# Fitting a nanobody to collagen XXI

The target is a domain of the human collagen α1(XXI) chain (UniProt Q96P44): GFDILLGLDVNKKVKKRIQLSPKKIKGYEVTSKVDLSELTSNVFPEGLPPSYVFVSTQRFKVKKIWDLWRILTIDGRPQIAVTLNGVDKILLFTTTSVINGSQVVTFANPQVKTLFDEGWHQIRLLVTEQDVTLYIDDQQIENKPLHPVLGILINGQTQIGKYSGKEETVQFDVQKLRIYCDP

The starting nanobody is: EVQLVESGGGVVQPGGSLRLSCAASGFTFSDYRLYWYRQAAGIERELIASIYSGGSTNYVDSVKGRFTISRDNSENTMYLQMNSLRAEDTGLYYCARVEYTYTSGTYTYFDYWGQGTLVTVSS

Predicted structure:
């Protein structure tokens, strides 16, 4: 597995911490002054397998469209993205595709609106060669088909917490952001 | 209004060096990724280097180790230091601001370009 927070040196770049329990400090308060970016070759030196699980635990007040996690090509185009659309209160998953280079899966089930209540929520995306399944707070929300994927190019940047299409960092709190590649 | 103005092009011998500048205005410079592209006669524009708002850089293989992209956010200026120049580096060099937005289930891409500065590598 890959710890994306570790791969982007969040513990060194983000000074503000969040107390989660009396004995445990496990969260990071990300401010707009922080740049959470790293060369993809440093985070995912062998790329990503076609099947994996993305898991994140976050809370946010943002009402705009932002990328919780994205992997960009060298020319700045998204290959993979987990996007929180605060305008419509939906979740988007972008990945590669043999058909058009990329594909976007929209999760607009009414239960997705729960993510936007300013509370802590866990997002889990189970990505297979054939489909992607969204879980929120351990409940399966929706399964959607995928066209066959391509491997990712690792010559660009991996980023977390950015407004869609921009380099400005989103203010949000994060506890966990991981990729699991084991079958 | 977004404006990008390149300068620093000229004639140089193989093995020589040049430094290009891109002066930017009309936007908050530090918030954006910036790019250098080049175009040789009869060829499509090609990406050569990029620099992210936080200073991270990427290069295409043909210029790695020879070119260095940098930025000075206080001067709203991006630079391209070109060393060990070769005849195939001849072309019109553009700075660019490339961005995207998500609308209606797809990505829409926006490109802002300067007018270019000519680099000629010849003996």
């Amino acid at each position: 597995g890959f710890d994306i927070l570790l791969g982007l040196d969040v513990n060194k770049k983000v000074k503000k911490r969040i107390q989660l329990s009396p004995k445990k400090i496990k969260g990071y308060e990300v401010t707009s002054k922080v740049d959470l970016s790293e060369l993809t070759s440093n985070v995912f030196p062998e790329g990503l397998p076609p099947s994996y699980v993305f898991v994140s635990t976050q809370r946010f007040k943002v009402k705009k469209i932002w990328d919780l996690w994205r992997i960009l090509t060298i020319d700045g185009r998204p290959q993979i993205a987990v996007t929180l659309n605060g305008v419509d209160k939906i979740l988007l998953f972008t990945t590669t595709s043999v058909i058009n280079g990329s594909q976007v899966v929209t999760f607009a089930n009414p239960q997705v609106k729960t993510l936007f209540d300013e509370g802590w929520h866990q997002i889990r995306l189970l990505v297979t060669e054939q489909d992607v399944t969204l879980y929120i707070d351990d409940q399966q929300i929706e399964n959607k088909p995928l066209h066959p994927v391509l491997g990712i190019l690792i010559n660009g940047q991996t980023q977390i917490g950015k407004y869609s299409g921009k380099e400005e960092t989103v203010q949000f709190d994060v506890q966990k952001l991981r990729i699991y590649c084991d079958p | 209004e977004v404006q990008l103005v390149e300068s620093g092009g000229g004639v140089v011998q193989p093995g020589g060096s040049l430094r290009l500048s891109c002066a930017a205005s009309g936007f908050t410079f530090s918030d954006y990724r910036l790019y250098w592209y080049r175009q040789a006669a009869g060829i499509e524009r090609e990406l050569i280097a990029s620099i992210y708002s936080g200073g991270s850089t990427n290069y295409v293989d043909s210029v790695k180790g020879r070119f260095t992209i940098s930025r000075d956010n206080s001067e709203n200026t991006m630079y391209l230091q070109m060393n060990s120049l070769r005849a195939e580096d001849t072309g019109l060099y553009y700075c660019a601001r490339v961005e995207y937005t998500y609308t209606s289930g797809t990505y829409t891409y926006f490109d802002y370009w300067g007018q270019g500065t000519l680099v000629t590598v010849s003996s």

The target's site spans strands and loops. One loop presents I74, D75, R77 and P78, and another runs from S164 to E168. Around them lie the hydrophobic pair L92 and V104 and a mostly polar patch including E38, L39 and Q157.

All structures and outcomes here are computed predictions, untested by experiment. Numbering is sequential along each chain, rather than by an antibody scheme. Mutations are always in the binder, and each mutant is compared with the current lead, initially the starting nanobody.

## CDR3 and the hydrophobic pair

Binder Y102 rests against target L92 and V104. What does Y102→W do?

Prediction: The mutant ranks worse and cannot be placed reliably on the target. Tryptophan's larger ring may fit this surface less well.

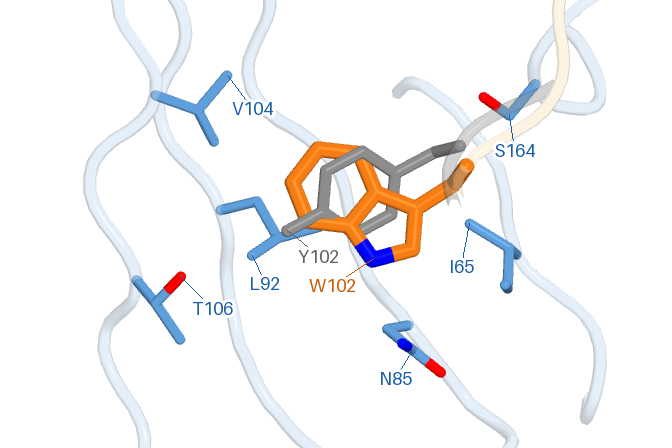
Y102→W near target L92 and V104, with the old side chain gray, the new one orange and target residues blue. Here and below, any dashes link polar atoms that lie close in one sampled model; some don't hold up in repeat predictions, and the text doesn't count them.

## CDR1 and the surrounding loops

Binder R33 forms a salt bridge with target E167 but also sits near the positive target R70. How does R33→A fare?

Prediction: It is a far better predicted binder and becomes the current lead. A33 still touches target E167, while binder Y32, S56 and D111 gain contacts with target K166, Q157 and R77, respectively. Relief from crowding and charge repulsion probably outweighs the lost salt bridge.

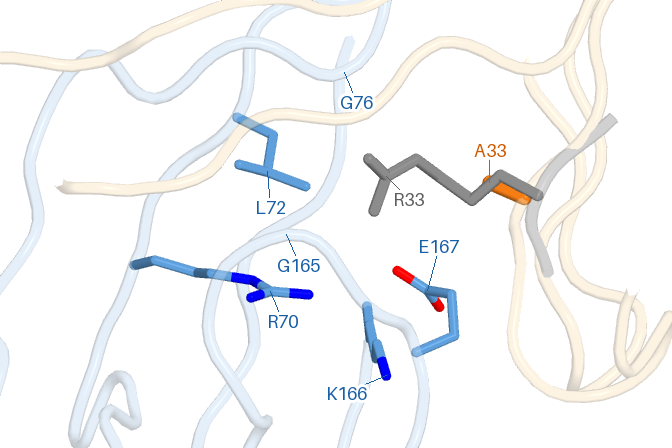
R33→A beside target R70 and E167.

Binder D31 shares a backbone hydrogen bond with target E167 and lies near E168. Binder A33 touches target E167, and binder S56 hydrogen-bonds to target Q157. What follows from D31→S, A33→R and S56→R?

Prediction: The combination ranks far worse, with no dependable binding arrangement. Restoring R33 is a likely cause, though the other mutations may contribute.

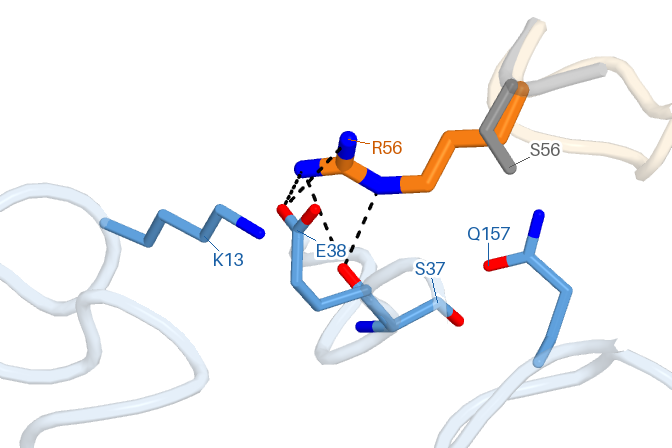
S56→R near target S37, E38 and Q157.

In CDR3, binder T101 and T108 make no lasting target contact. What happens with T101→D and T108→E?

Prediction: This is a poorer predicted binder. Neither acidic side chain engages the target, and small gains elsewhere leave the decline unexplained.

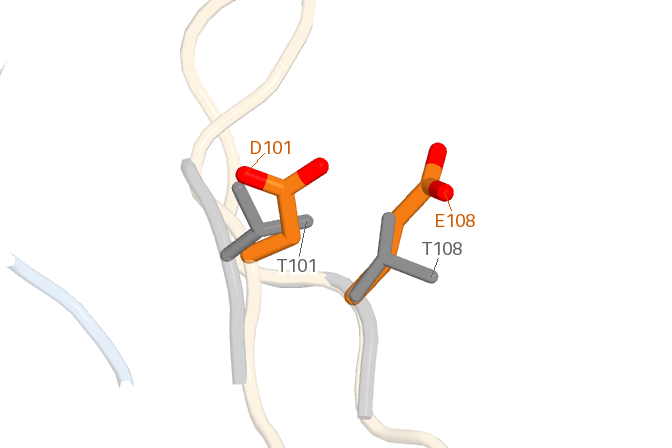
T101→D and T108→E, with no target residue close enough to draw.

Binder A33 offers target E167 only a methyl side chain. How does A33→Y compare?

Prediction: It ranks far worse, and its placement becomes uncertain. Tyrosine is uncharged, which suggests that bulk alone is a problem here.

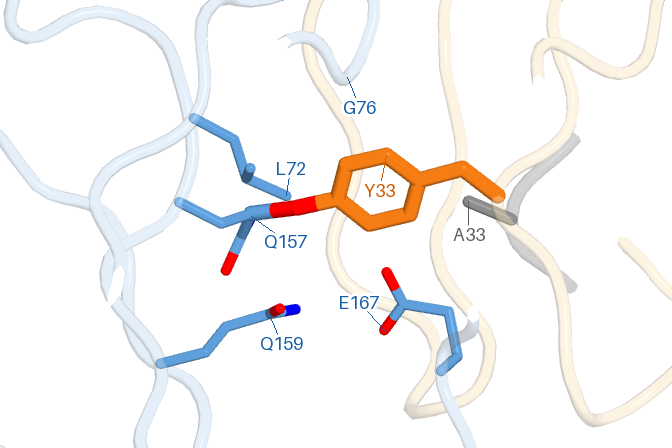
A33→Y among target L72, Q157, Q159 and E167.

## Around target I74 and D75

Binder N58, in CDR2, touches target I74 and hydrogen-bonds to the backbone of target N155. What does N58→V change?

Prediction: The ranking is about the same, so N58 stays. Valine keeps the I74 contact without the hydrogen bond, suggesting that this bond adds little.

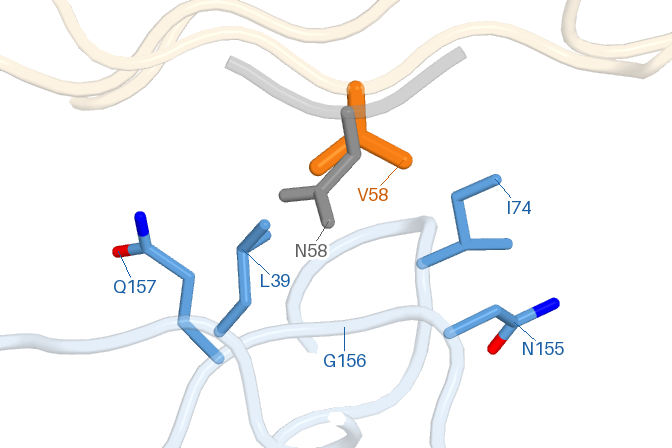
N58→V beside target I74 and N155.

Binder A33 touches target E167, binder S50 grazes target I74, and binder V98 scarcely reaches target D75 and R77. What comes of A33→S, S50→A and V98→K?

Prediction: This mutant ranks far better, and all three mutations enter the current lead. S33 hydrogen-bonds to target E167 through both backbone and side chain. K98, in CDR3, forms a salt bridge with target D75 despite approaching the positive R77, while A50 remains peripheral. Giving both acidic residues a polar partner plausibly helps, but the individual effects are not separated.

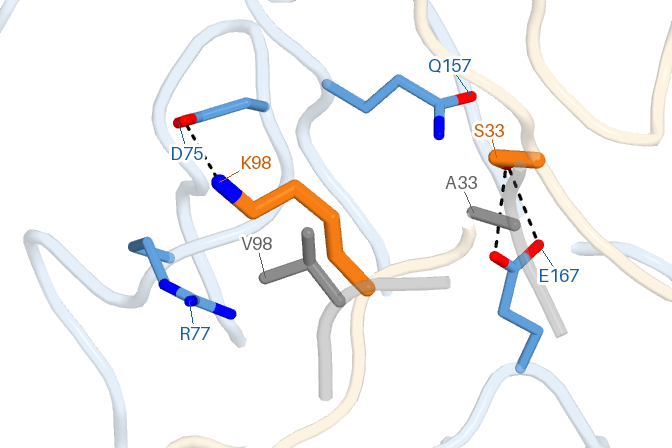
V98→K and A33→S with target D75, R77, Q157 and E167.

Binder S33 and K98 now engage target E167 and D75, with binder A50 just brushing target I74. What about S33→H, A50→S and K98→V?

Prediction: The result is a far poorer predicted binder with no reliable placement. A ring at position 33 and the loss of lysine's charge could both be responsible.

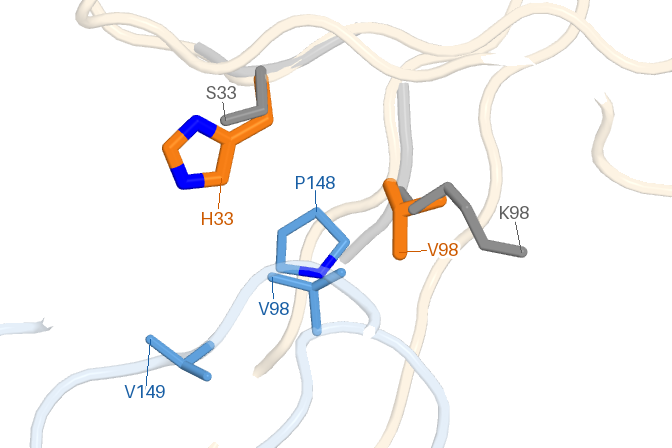
K98→V and S33→H, with the old binder overlaid on the new pose, near target V98, P148 and V149.

Binder N58 touches target I74 and N155, hydrogen-bonding to the latter's backbone. How does N58→Y fare?

Prediction: It ranks about level and is not kept. Y58 touches both residues without the hydrogen bond. Binder Y32 gains contacts with target K166 and E167, but binder Y37 and S53 lose hydrogen bonds to target D75 and E167, perhaps an even trade.

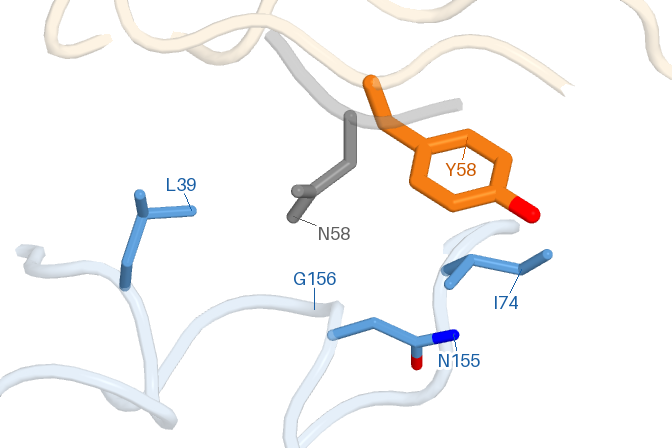
N58→Y beside target I74 and N155.

## CDR2 and the edges of the interface

Binder G54 grazes target D35, binder N58 meets target I74 and N155, and binder T101 has no steady partner. What do G54→S, N58→Y and T101→K do together?

Prediction: The ranking hardly moves, and the current lead stands. S54 touches target S37 and hydrogen-bonds to target Q157, Y58 packs as before, and K101 stays free. Extra hydrogen bonds may only repay the cost of displacing water.

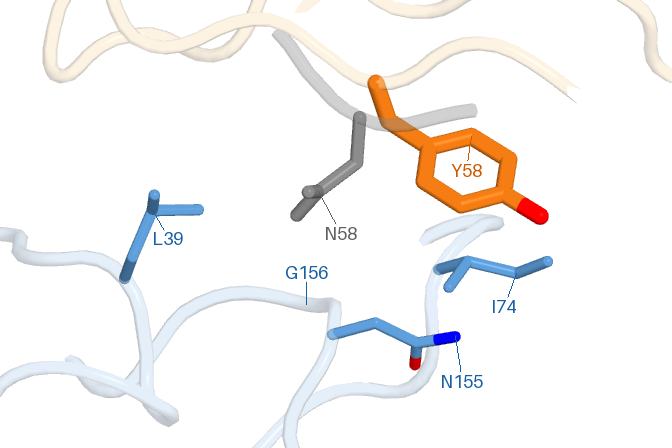
N58→Y with target L39, I74, N155 and G156.

Binder D31 now only brushes target E167, while binder S56 and Y109 rest on target L39 and R77, respectively. What is the effect of D31→S, S56→H and Y109→T?

Prediction: The mutant ranks worse. H56 touches target E38 and L39, and S31 stays marginal. T109 scarcely reaches target R77, and binder Y37 and L47 lose contacts with target D75. A looser hold on that loop may explain the drop.

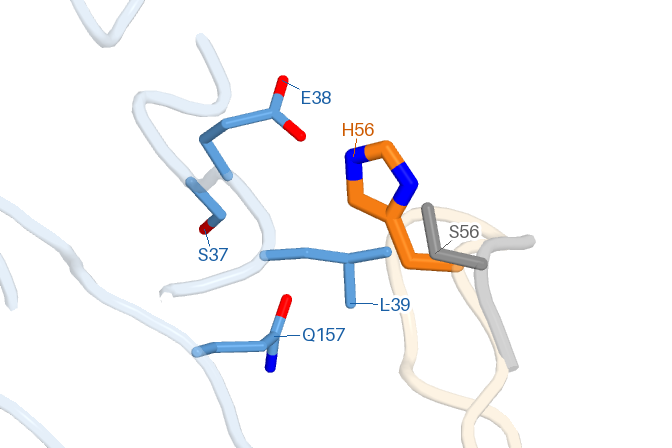
S56→H beside target E38 and L39.

Binder D31 lies at the fringe of target E167, and binder S104 and T108 have no steady partners. Do D31→S, S104→P and T108→E matter?

Prediction: The ranking is essentially unchanged, as are the contacts, and nothing is carried forward. These positions appear tolerant, hinting that T101→D was the costlier half of the earlier acidic pair.

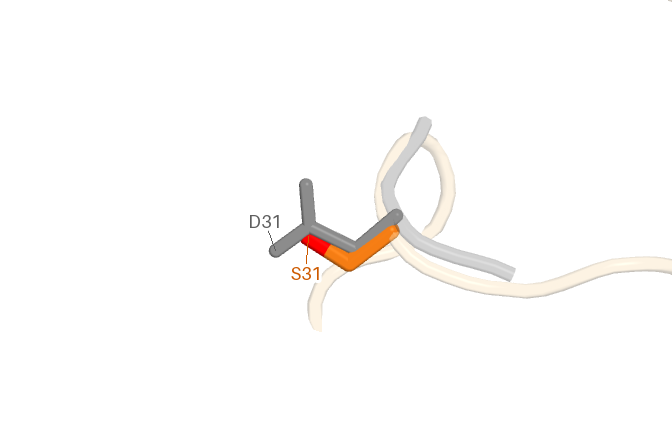
D31→S, with no target residue close enough to draw.

Binder D31 grazes target E167, and binder S56, N58 and Y109 lie against target L39, the I74/N155 pair and R77, respectively. Where do D31→S, S56→Y, N58→Y and Y109→T leave the design?

Prediction: It is a better predicted binder, and all four mutations join the current lead. Y56 lies against target E38 and L39 and hydrogen-bonds to target E38 and N42. Y58 touches target I74, T109 touches target R77, and S31 remains marginal. Binder Y32 also gains packing against target K166 and E167 and a hydrogen bond to E168.

Only positions 56 and 58 distinguish this from the poorer mutant containing H56. Since N58→Y alone changes little, the two tyrosines may work together.

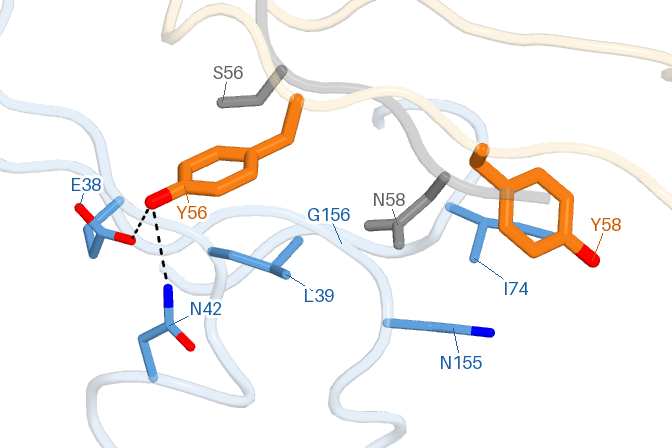
N58→Y and S56→Y with target E38, L39, N42 and I74.

## The aromatic contacts of CDR1 and CDR2

Binder Y32 lies along target K166 to E168, hydrogen-bonding to E168, and binder T109 touches target R77. What happens with Y32→T and T109→Y?

Prediction: The pair ranks far worse. T32 hardly reaches target E167, whereas Y109 contacts target R77 and P78. Because earlier leads tolerate Y109, losing the broad ring at position 32 is the likelier cause.

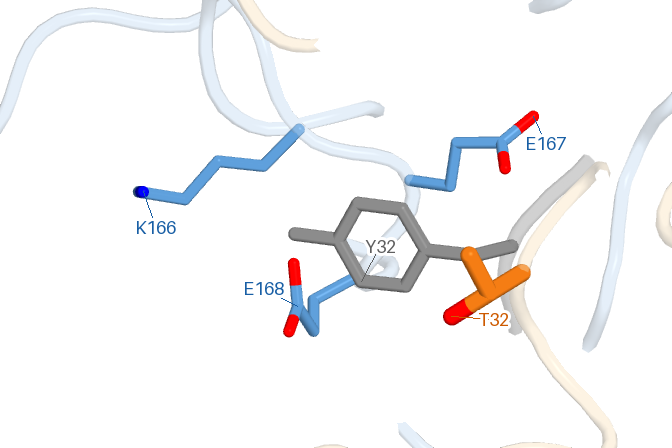
Y32→T beside target K166, E167 and E168.

Binder G54 skims target D35 and Q157, binder Y56 engages target E38, L39 and N42, and binder T103 has no lasting contact. How do G54→S, Y56→H and T103→V compare?

Prediction: They rank about equal to the current lead and are not adopted. H56 keeps a hydrogen bond to target E38 and contact with L39, S54 hydrogen-bonds to target Q157, and V103 stays free. Histidine may suffice in this setting, or S54 may offset a loss.

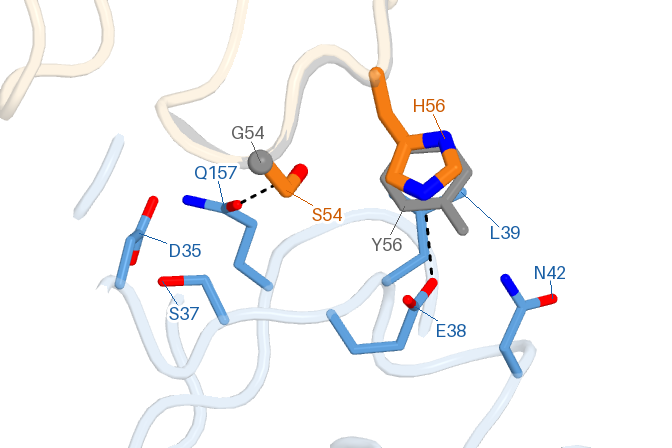
Y56→H and G54→S near target S37, E38, L39 and Q157.

## The whole interface

The best design carries D31→S, R33→S, S50→A, S56→Y, N58→Y, V98→K and Y109→T. It is a far better predicted binder than the start, with a confidently modelled interface.

Its sequence is: EVQLVESGGGVVQPGGSLRLSCAASGFTFSSYSLYWYRQAAGIERELIAAIYSGGYTYYVDSVKGRFTISRDNSENTMYLQMNSLRAEDTGLYYCARKEYTYTSGTYTTFDYWGQGTLVTVSS

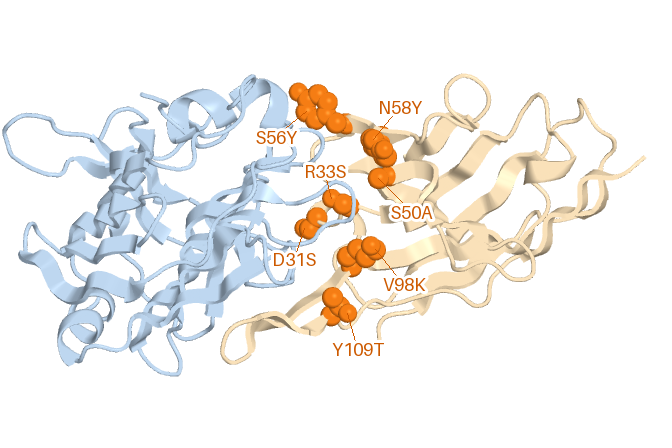
The final complex, with the target pale blue, the binder pale orange and side chains that differ from the start as orange spheres.

The predictions favor a small residue at binder position 33, where serine can hydrogen-bond to target E167, beside a tyrosine at 32 that covers the same loop. In CDR3, they favor lysine at 98 toward target D75 and tyrosine at 102 on target L92 and V104. Binder Y100, Y107 and D111 add contacts around target R77 and P78, though no mutant tests them. In CDR2, they favor a ring able to hydrogen-bond at 56, facing target E38 and L39, together with tyrosine at 58 on target I74. Support for positions 32, 56, 58 and 98 comes from combined mutations.

The predictions disfavor bulk at binder position 33 and tryptophan at 102. They also argue against acidic residues at 101 and 108 together, and probably against shortening Y32.